User: The target is a bacterial HEAT repeat domain-containing protein: MRGREFKRYVRELLNTSDTDTIMNELREIPARRIVNTLFPLLPDTDPNIKWKAVTLMGVFVTRLAEDSMENARVIVRRLMWNLNDESGGIGWGCPEAMGEILYCHHGLAEEYSRILISYIRKDGNYQETELLQRGLLWGIGRLAQARPEYVRDSAPLILPYLESRDPGVRGLALWALNMLDTDDTGDIPERLKTDASEIRIYMNHRLVDFRIKDLAQGTYRDS

The starting design is a 65-residue minibinder: SDEEILEDMEDLEKDFESNVKEAKTIFKQGKKEGESPETVAEVIRMIFADFIENLEELLKMIENA

Co-folded model of the target and the binder:
């Protein structure tokens, strides 16, 4: 299949199919070719395309690692260097993809979890852009769902983000704290309990609507 | 068809421009972090891998036209 046809095929497949169908359709394609086709979809403005691309990055980078751990490391470095780019858009979706990859693959999580967390540290590789902060907080919360040992001590680093002017950052910070599931989350600011701002969080392969006040009071369920 | 070949060339041009922009980012960020030249080149090679394959496929289409 020609490159233009393959890119169109993959985008249409993401647009029309669930994750399990996509994985089955692409099972015979080299993981590197799939991963390269997914990269420009990570910043896609259609959230269905973006989040399927994020999910599939986890799947196919894990498959790539089975063939060559070094090639999987190359992908993670590519994500890291793109998210550090100051020239706009190219890094959008990279924090989410990095979080999903570390969720899916223990060895990569061991190597790169501290780096992922460093992007929310003021004394680390701090990212100022609110869109990247949303992606980073999602990635950390996602990693917590599989591998809490790599992120458990991050709660103090997340707490300042509860004060963000951006409701996406506030809500994802609160969600990430909930995913850490630690008694040491500290005091949730009282104003969050009346914060009616709405956010959408990718969970269980779908976008779920939340109000921040519901996250603050622990009234949501993942089922 | 000749129209399909020309459309594929235009797509390759867009891919090349995108790959070069990303490769510049990788080069700058890799050097900033003190990464080895070999590692930076490996990432850039992966960025261009699909372009090279797609160009080879296009050349085969032209040979068969």
């Amino acid at each position: 299949m020609r490159g233009r046809e393959f890119k169109r095929y993959v985008r249409e497949l993401l647009n029309t199919s669930d994750t399990d169908t996509i994985m089955n359709e692409l099972r015979e394609i080299p993981a590197r070719r799939i991963v390269n086709t997914l990269f420009p979809l990570l910043p896609d403005t259609d959230p269905n395309i973006k989040w399927k691309a994020v999910t599939l990055m986890g799947v196919f980078v894990t498959r790539l690692a089975e063939d060559s751990m070094e090639n999987a490391r190359v992908i993670v470095r590519r994500l890291m260097w793109n998210l550090n780019d100051e020239s706009g858009g190219i890094g959008w979706g990279c924090p989410e993809a990095m979080g999903e990859i570390l969720y899916c693959h223990h060895g990569l999580a061991e190597e790169y979890s501290r780096i992922l967390i460093s992007y929310i540290r003021k004394d680390g590789n701090y990212q100022e852009t609110e869109l990247l902060q949303r992606g980073l907080l999602w990635g950390i919360g996602r990693l917590a769902q599989a591998r809490p040992e790599y992120v458990r001590d991050s709660a103090p680093l997340i707490l300042p983000y509860l004060e963000s002017r951006d409701p996406g950052v506030r809500g994802l910070a609160l969600w990430a704290l909930n995913m850490l599931d630690t008694d040491d989350t500290g005091d949730i600011p009282e104003r969050l309990k009346t914060d009616a701002s709405e956010i959408r969080i990718y969970m269980n392969h779908r976008l779920v609507d939340f109000r921040i006040k519901d996250l603050a009071q622990g009234t949501y369920r993942d089922s | 068809s000749d129209e399909e070949i020309l459309e594929d060339m235009e797509d390759l041009e867009k891919d090349f421009e995108s790959n070069v922009k990303e490769a510049k980012t990788i080069f700058k960020q890799g050097k900033k972090e003190g990464e080895s030249p070999e590692t930076v080149a490996e990432v850039i090679r992966m960025i261009f891998a699909d372009f090279i394959e797609n160009l080879e496929e296009l050349l085969k289409m032209i040979e068969n036209a």

How does it sit?

Advisor: All structures and binding outcomes here are computed, not measured. The binder's two helices lay acidic side chains against target R2, R4, K7, R33 and R78, while binder I26, V43 and M46 pack into the patch around target V74, R78 and W81. Each variant is compared with the template, the best design so far.

User: Binder E7 forms a salt bridge with target R4. What does E7A do?

Advisor: The edit is predicted to be neutral, so the template stays. Alanine hardly reaches R4, suggesting that this bridge is dispensable.

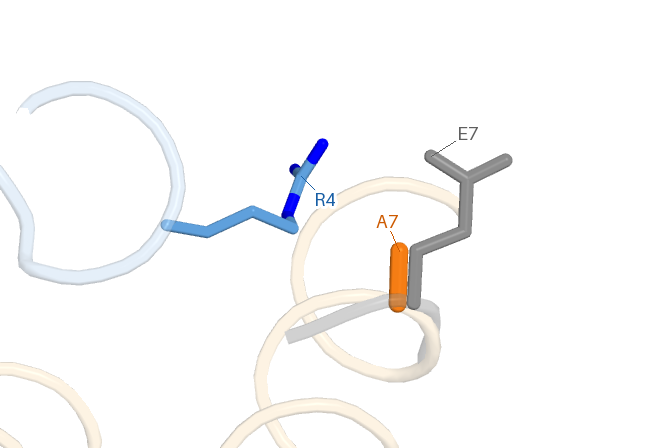
E7A beside target R4, with the old side chain gray, the new one orange and target residues blue. Here and below, any dashes link polar atoms that lie close in one sampled model; the text goes by what most predictions agree on, which may be fewer bonds.

User: And D11E/D50E? D11 contacts target R4 and K7, and D50 rests against target N36.

Advisor: The predicted effect is negative, and neither edit is kept. E11 retains the old contacts and E50 pairs with target R33, but binder M46 and N54 lose contacts. Longer acids may unsettle their neighbours.

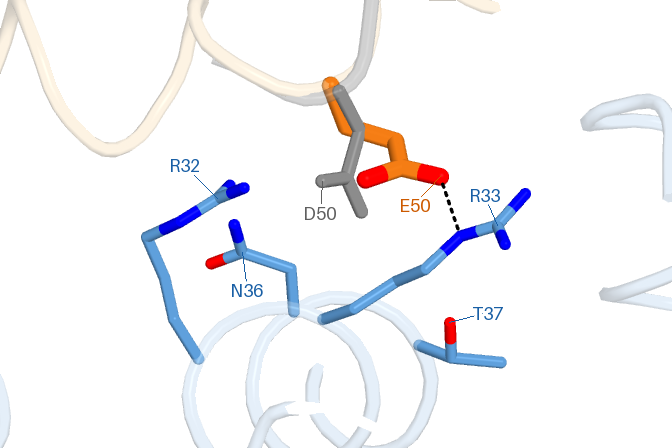
D50E with target R32, R33, N36 and T37.

User: What about E42W/V43I? E42 grazes target V74, while V43 packs against V74, R78 and W81.

Advisor: This variant is predicted to bind more weakly and is dropped. W42 reaches target E70, N71 and V74, and I43 keeps valine's partners, but binder D50 and N54 lose their contacts. The added bulk may shift the second helix.

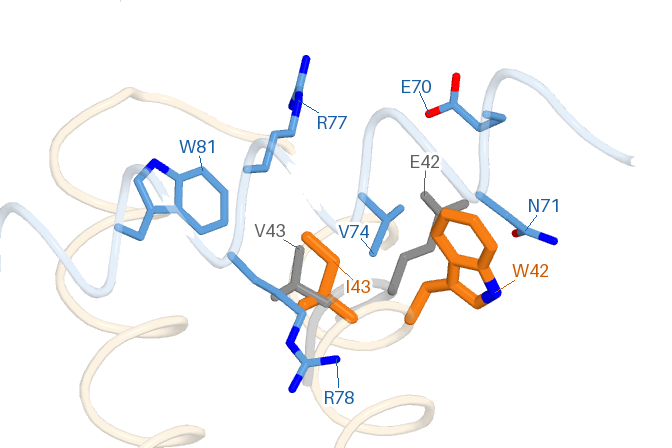
E42W/V43I with target E70, N71, V74, R77, R78 and W81.

User: D15 pairs with target K7. How does D15Y fare?

Advisor: It is predicted to be severely damaging and is discarded. Tyrosine finds no stable partner, and binder D11 trades its K7 bridge for one with target R4. Losing both bridges to K7 probably explains the cost.

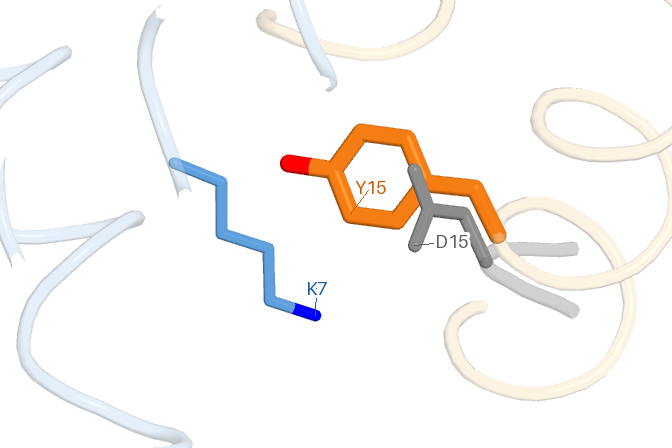
D15Y beside target K7.

User: M46 touches target R32, V74 and I75, with a backbone hydrogen bond to N36. What happens with M46N?

Advisor: M46N is predicted to strengthen binding and enters the template. Asparagine keeps the N36 and V74 contacts and adds a hydrogen bond to target R78. Some packing is lost, but a small polar group seems to suit this arginine-flanked site.

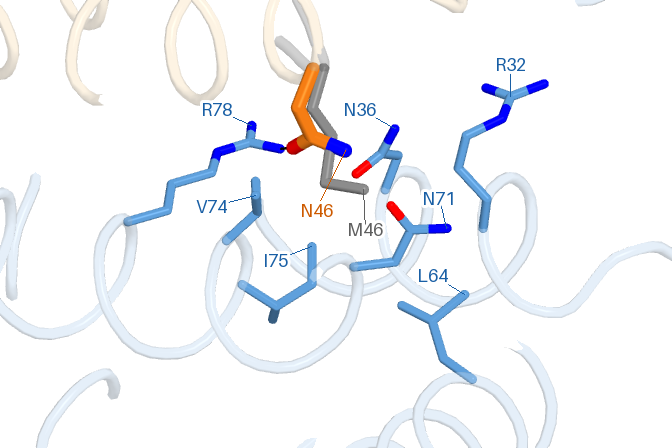
M46N with target R32, N36, L64, N71, V74, I75 and R78.

User: How about I47V/D50N? I47 leans on target R78, and D50 now pairs with target R32.

Advisor: The pair is predicted to be beneficial, and both edits carry forward. V47 still touches R78, while N50 packs on target R33 and hydrogen-bonds to its backbone and to T37. Binder N54 also meets target G3. The amide's bonds may outweigh the salt bridge, though neither edit is isolated.

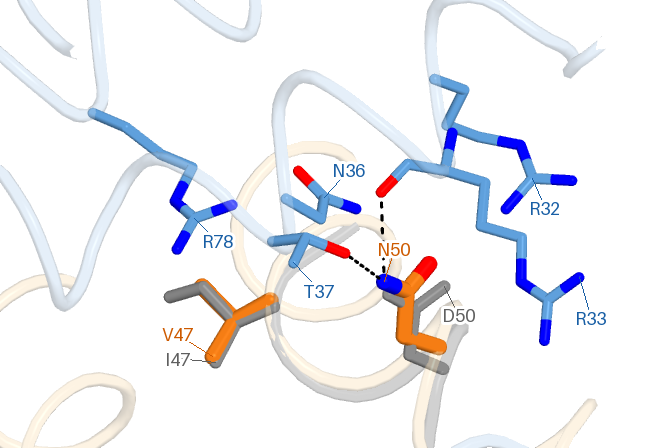
I47V/D50N with target R32, R33, N36, T37 and R78.

User: E7D/N50M changes the residues holding target R4 and target R33 and T37. What follows?

Advisor: Binding is predicted to weaken, so the template stands. D7 falls short of R4, and M50 only rests on target N36. Since E7A is predicted to be tolerated, the lost hydrogen bonds at position 50 are the likelier cause.

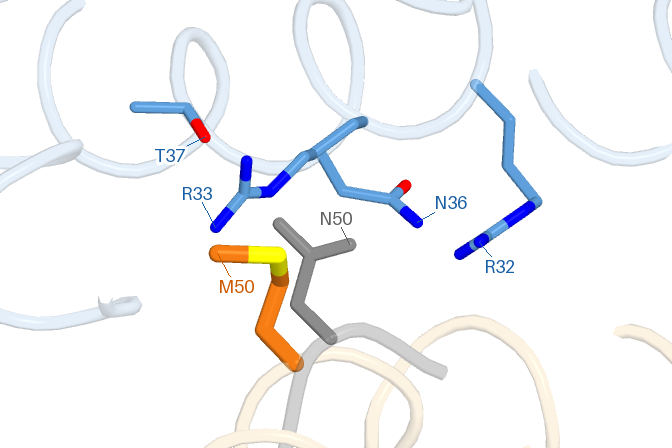
N50M with target R32, R33, N36 and T37.

User: And T25K/E35W? T25 hydrogen-bonds to target D85, and loop residue E35 contacts target R77 and W81.

Advisor: These edits are predicted to be deleterious and are set aside. K25 moves to target N82 and I90, while W35 packs on R77 and W81 without glutamate's salt bridge. Losing the D85 bond may matter, but either edit could be responsible.

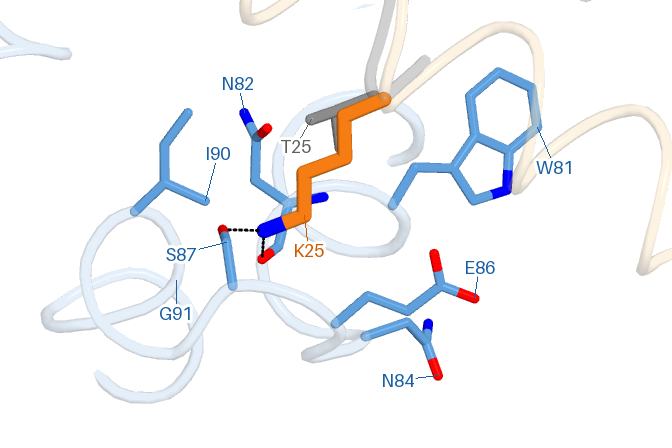
T25K with target W81, N82, N84, E86, S87, I90 and G91.

User: N46 contacts target N36, V74 and R78, and V47 also touches R78. What does N46S/V47A do?

Advisor: It is predicted to be tolerated, leaving the template unchanged. A47 barely reaches R78, but serine preserves both hydrogen bonds, which may matter more than bulk here.

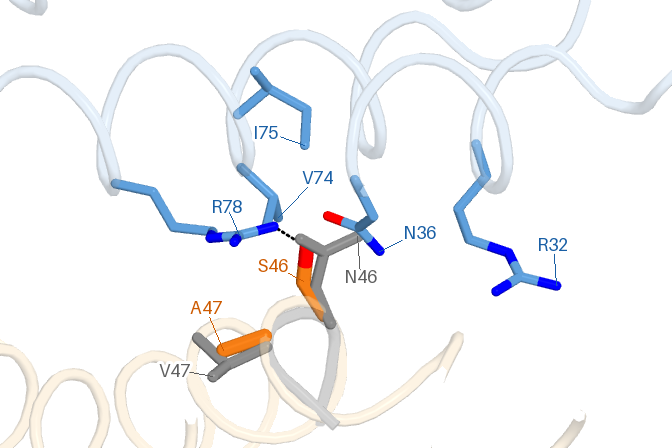
N46S/V47A with target R32, N36, V74, I75 and R78.

User: M61 lies against target R2. What about M61E?

Advisor: The predicted effect is neutral, so M61 stays. Glutamate keeps the packing and adds a salt bridge to R2, perhaps redundant because binder D8 already pairs with that arginine.

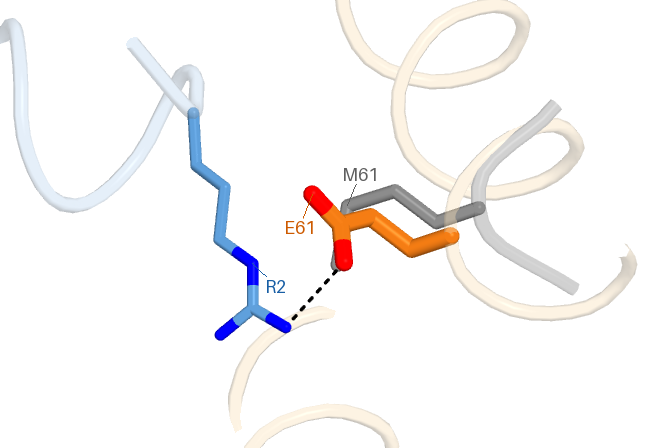
M61E beside target R2.

User: How does N50P/E57P fare? N50 bonds to target R33 and T37, while E57 skims R33 and the target's N-terminus.

Advisor: The variant is predicted to bind more weakly and is not adopted. P50 touches only target N36, P57 grazes target R2, and binder N46 loses its backbone bond. Prolines lack a backbone NH and probably distort this helix.

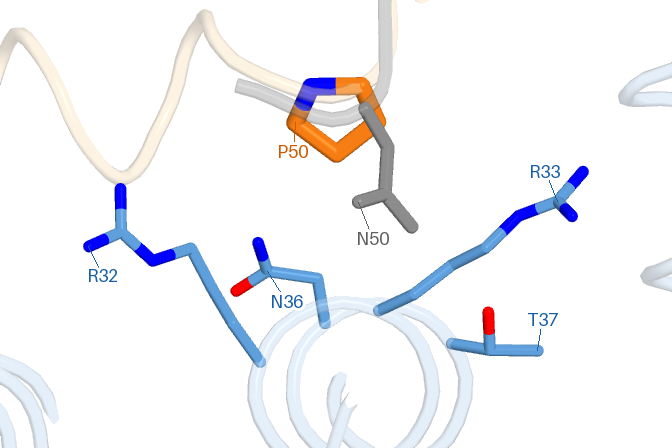
N50P with target R32, R33, N36 and T37.

User: And E35F/N54D? E35 pairs with target R77 and touches W81, while N54 rests on target G3.

Advisor: The predicted effect is positive, and both join the template. F35 packs on W81, and D54 keeps G3 while pairing with target R33, as binder E53 now does too. Aromatic packing and charge pairing could each help, but their shares are unknown.

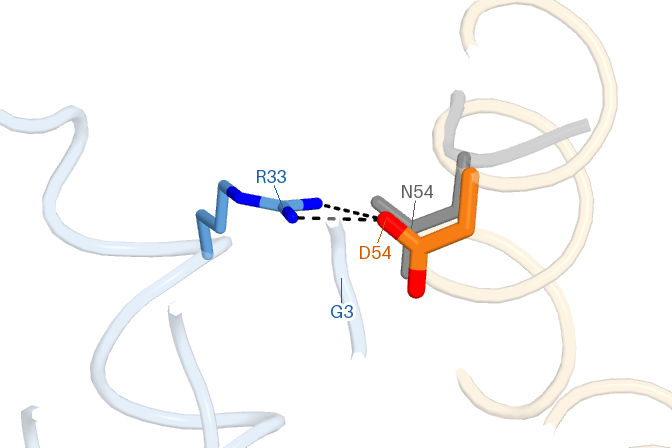
N54D with target G3 and R33.

User: E33 hydrogen-bonds to target W81 and N84, and V47 touches target R78. What does E33A/V47I do?

Advisor: It is predicted to leave binding about the same, and the template holds. A33 loses both bonds, I47 still meets R78, and binder V40 gains contact with W81. That packing may compensate, or the bonds may contribute little.

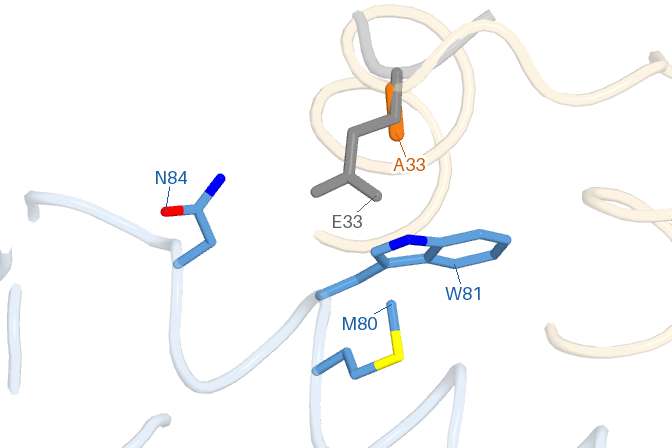
E33A with target M80, W81 and N84.

User: What about E22Y/V40I? E22 forms a salt bridge with target R78 and contacts N82 and I90, while V40 brushes target W81.

Advisor: This pair is predicted to weaken binding sharply and is rejected. Y22 keeps those partners but lacks the charge, and binder T25 and I26 lose hold of target D85 and R78, respectively. I40 still hardly touches W81, making the bulky, uncharged tyrosine the likelier cause.

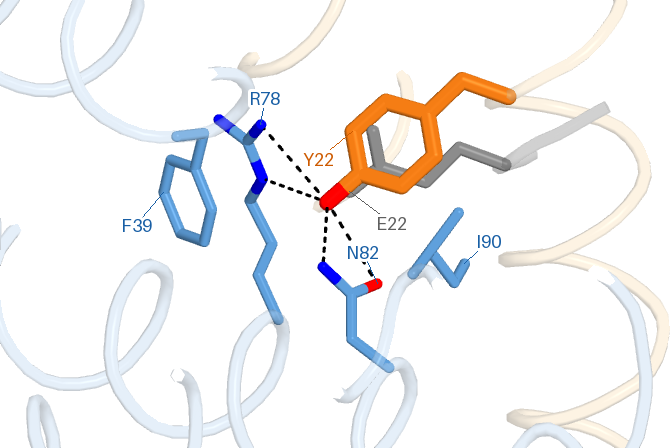
E22Y with target F39, R78, N82 and I90.

User: E4 pairs with target R2. How does E4M fare?

Advisor: The edit is predicted to be neutral, and E4 remains. Methionine only skims target R2 and R4, while binder D8 packs on R2, possibly covering the loss.

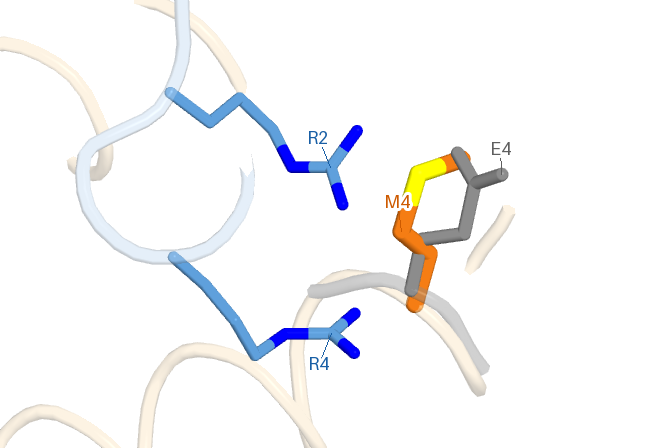
E4M with target R2 and R4.

User: Which design is best overall?

Advisor: The one carrying E35F/M46N/I47V/D50N/N54D, predicted to bind far more tightly than the start, with a confidently modelled interface: SDEEILEDMEDLEKDFESNVKEAKTIFKQGKKEGFSPETVAEVIRNVFANFIEDLEELLKMIENA

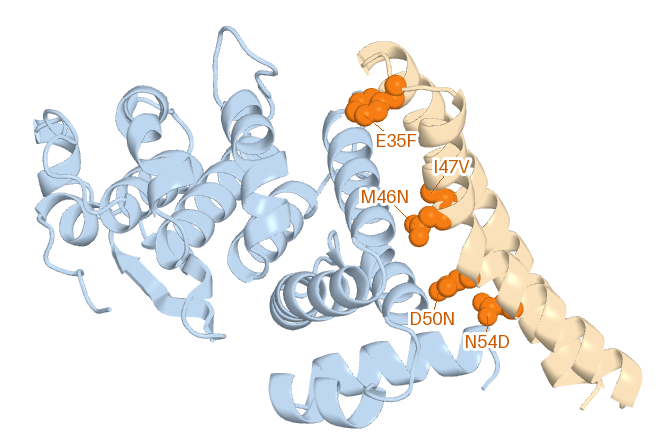
The final complex, with the target pale blue, the binder pale orange and side chains that differ from the start as orange spheres.

User: What does this target want from a binder?

Advisor: The predictions favor acids at binder 15 and 22, facing target K7 and R78, and a small polar residue at 46 that hydrogen-bonds to R78. Binder I26 and V43 supply hydrophobic packing on target R78 and W81. Also favored, though only through paired edits, are asparagine at 50 for target R33 and T37, aspartate at 54 for R33, and phenylalanine at 35 for W81. Binder positions 4, 7, 33, 47 and 61 appear more forgiving.

The predictions argue against tyrosine at 15 or 22, longer side chains at 50, added bulk at 42 and 43 together, and prolines in the second helix. Although this target surface is rich in arginine, an extra salt bridge does not always improve predicted binding.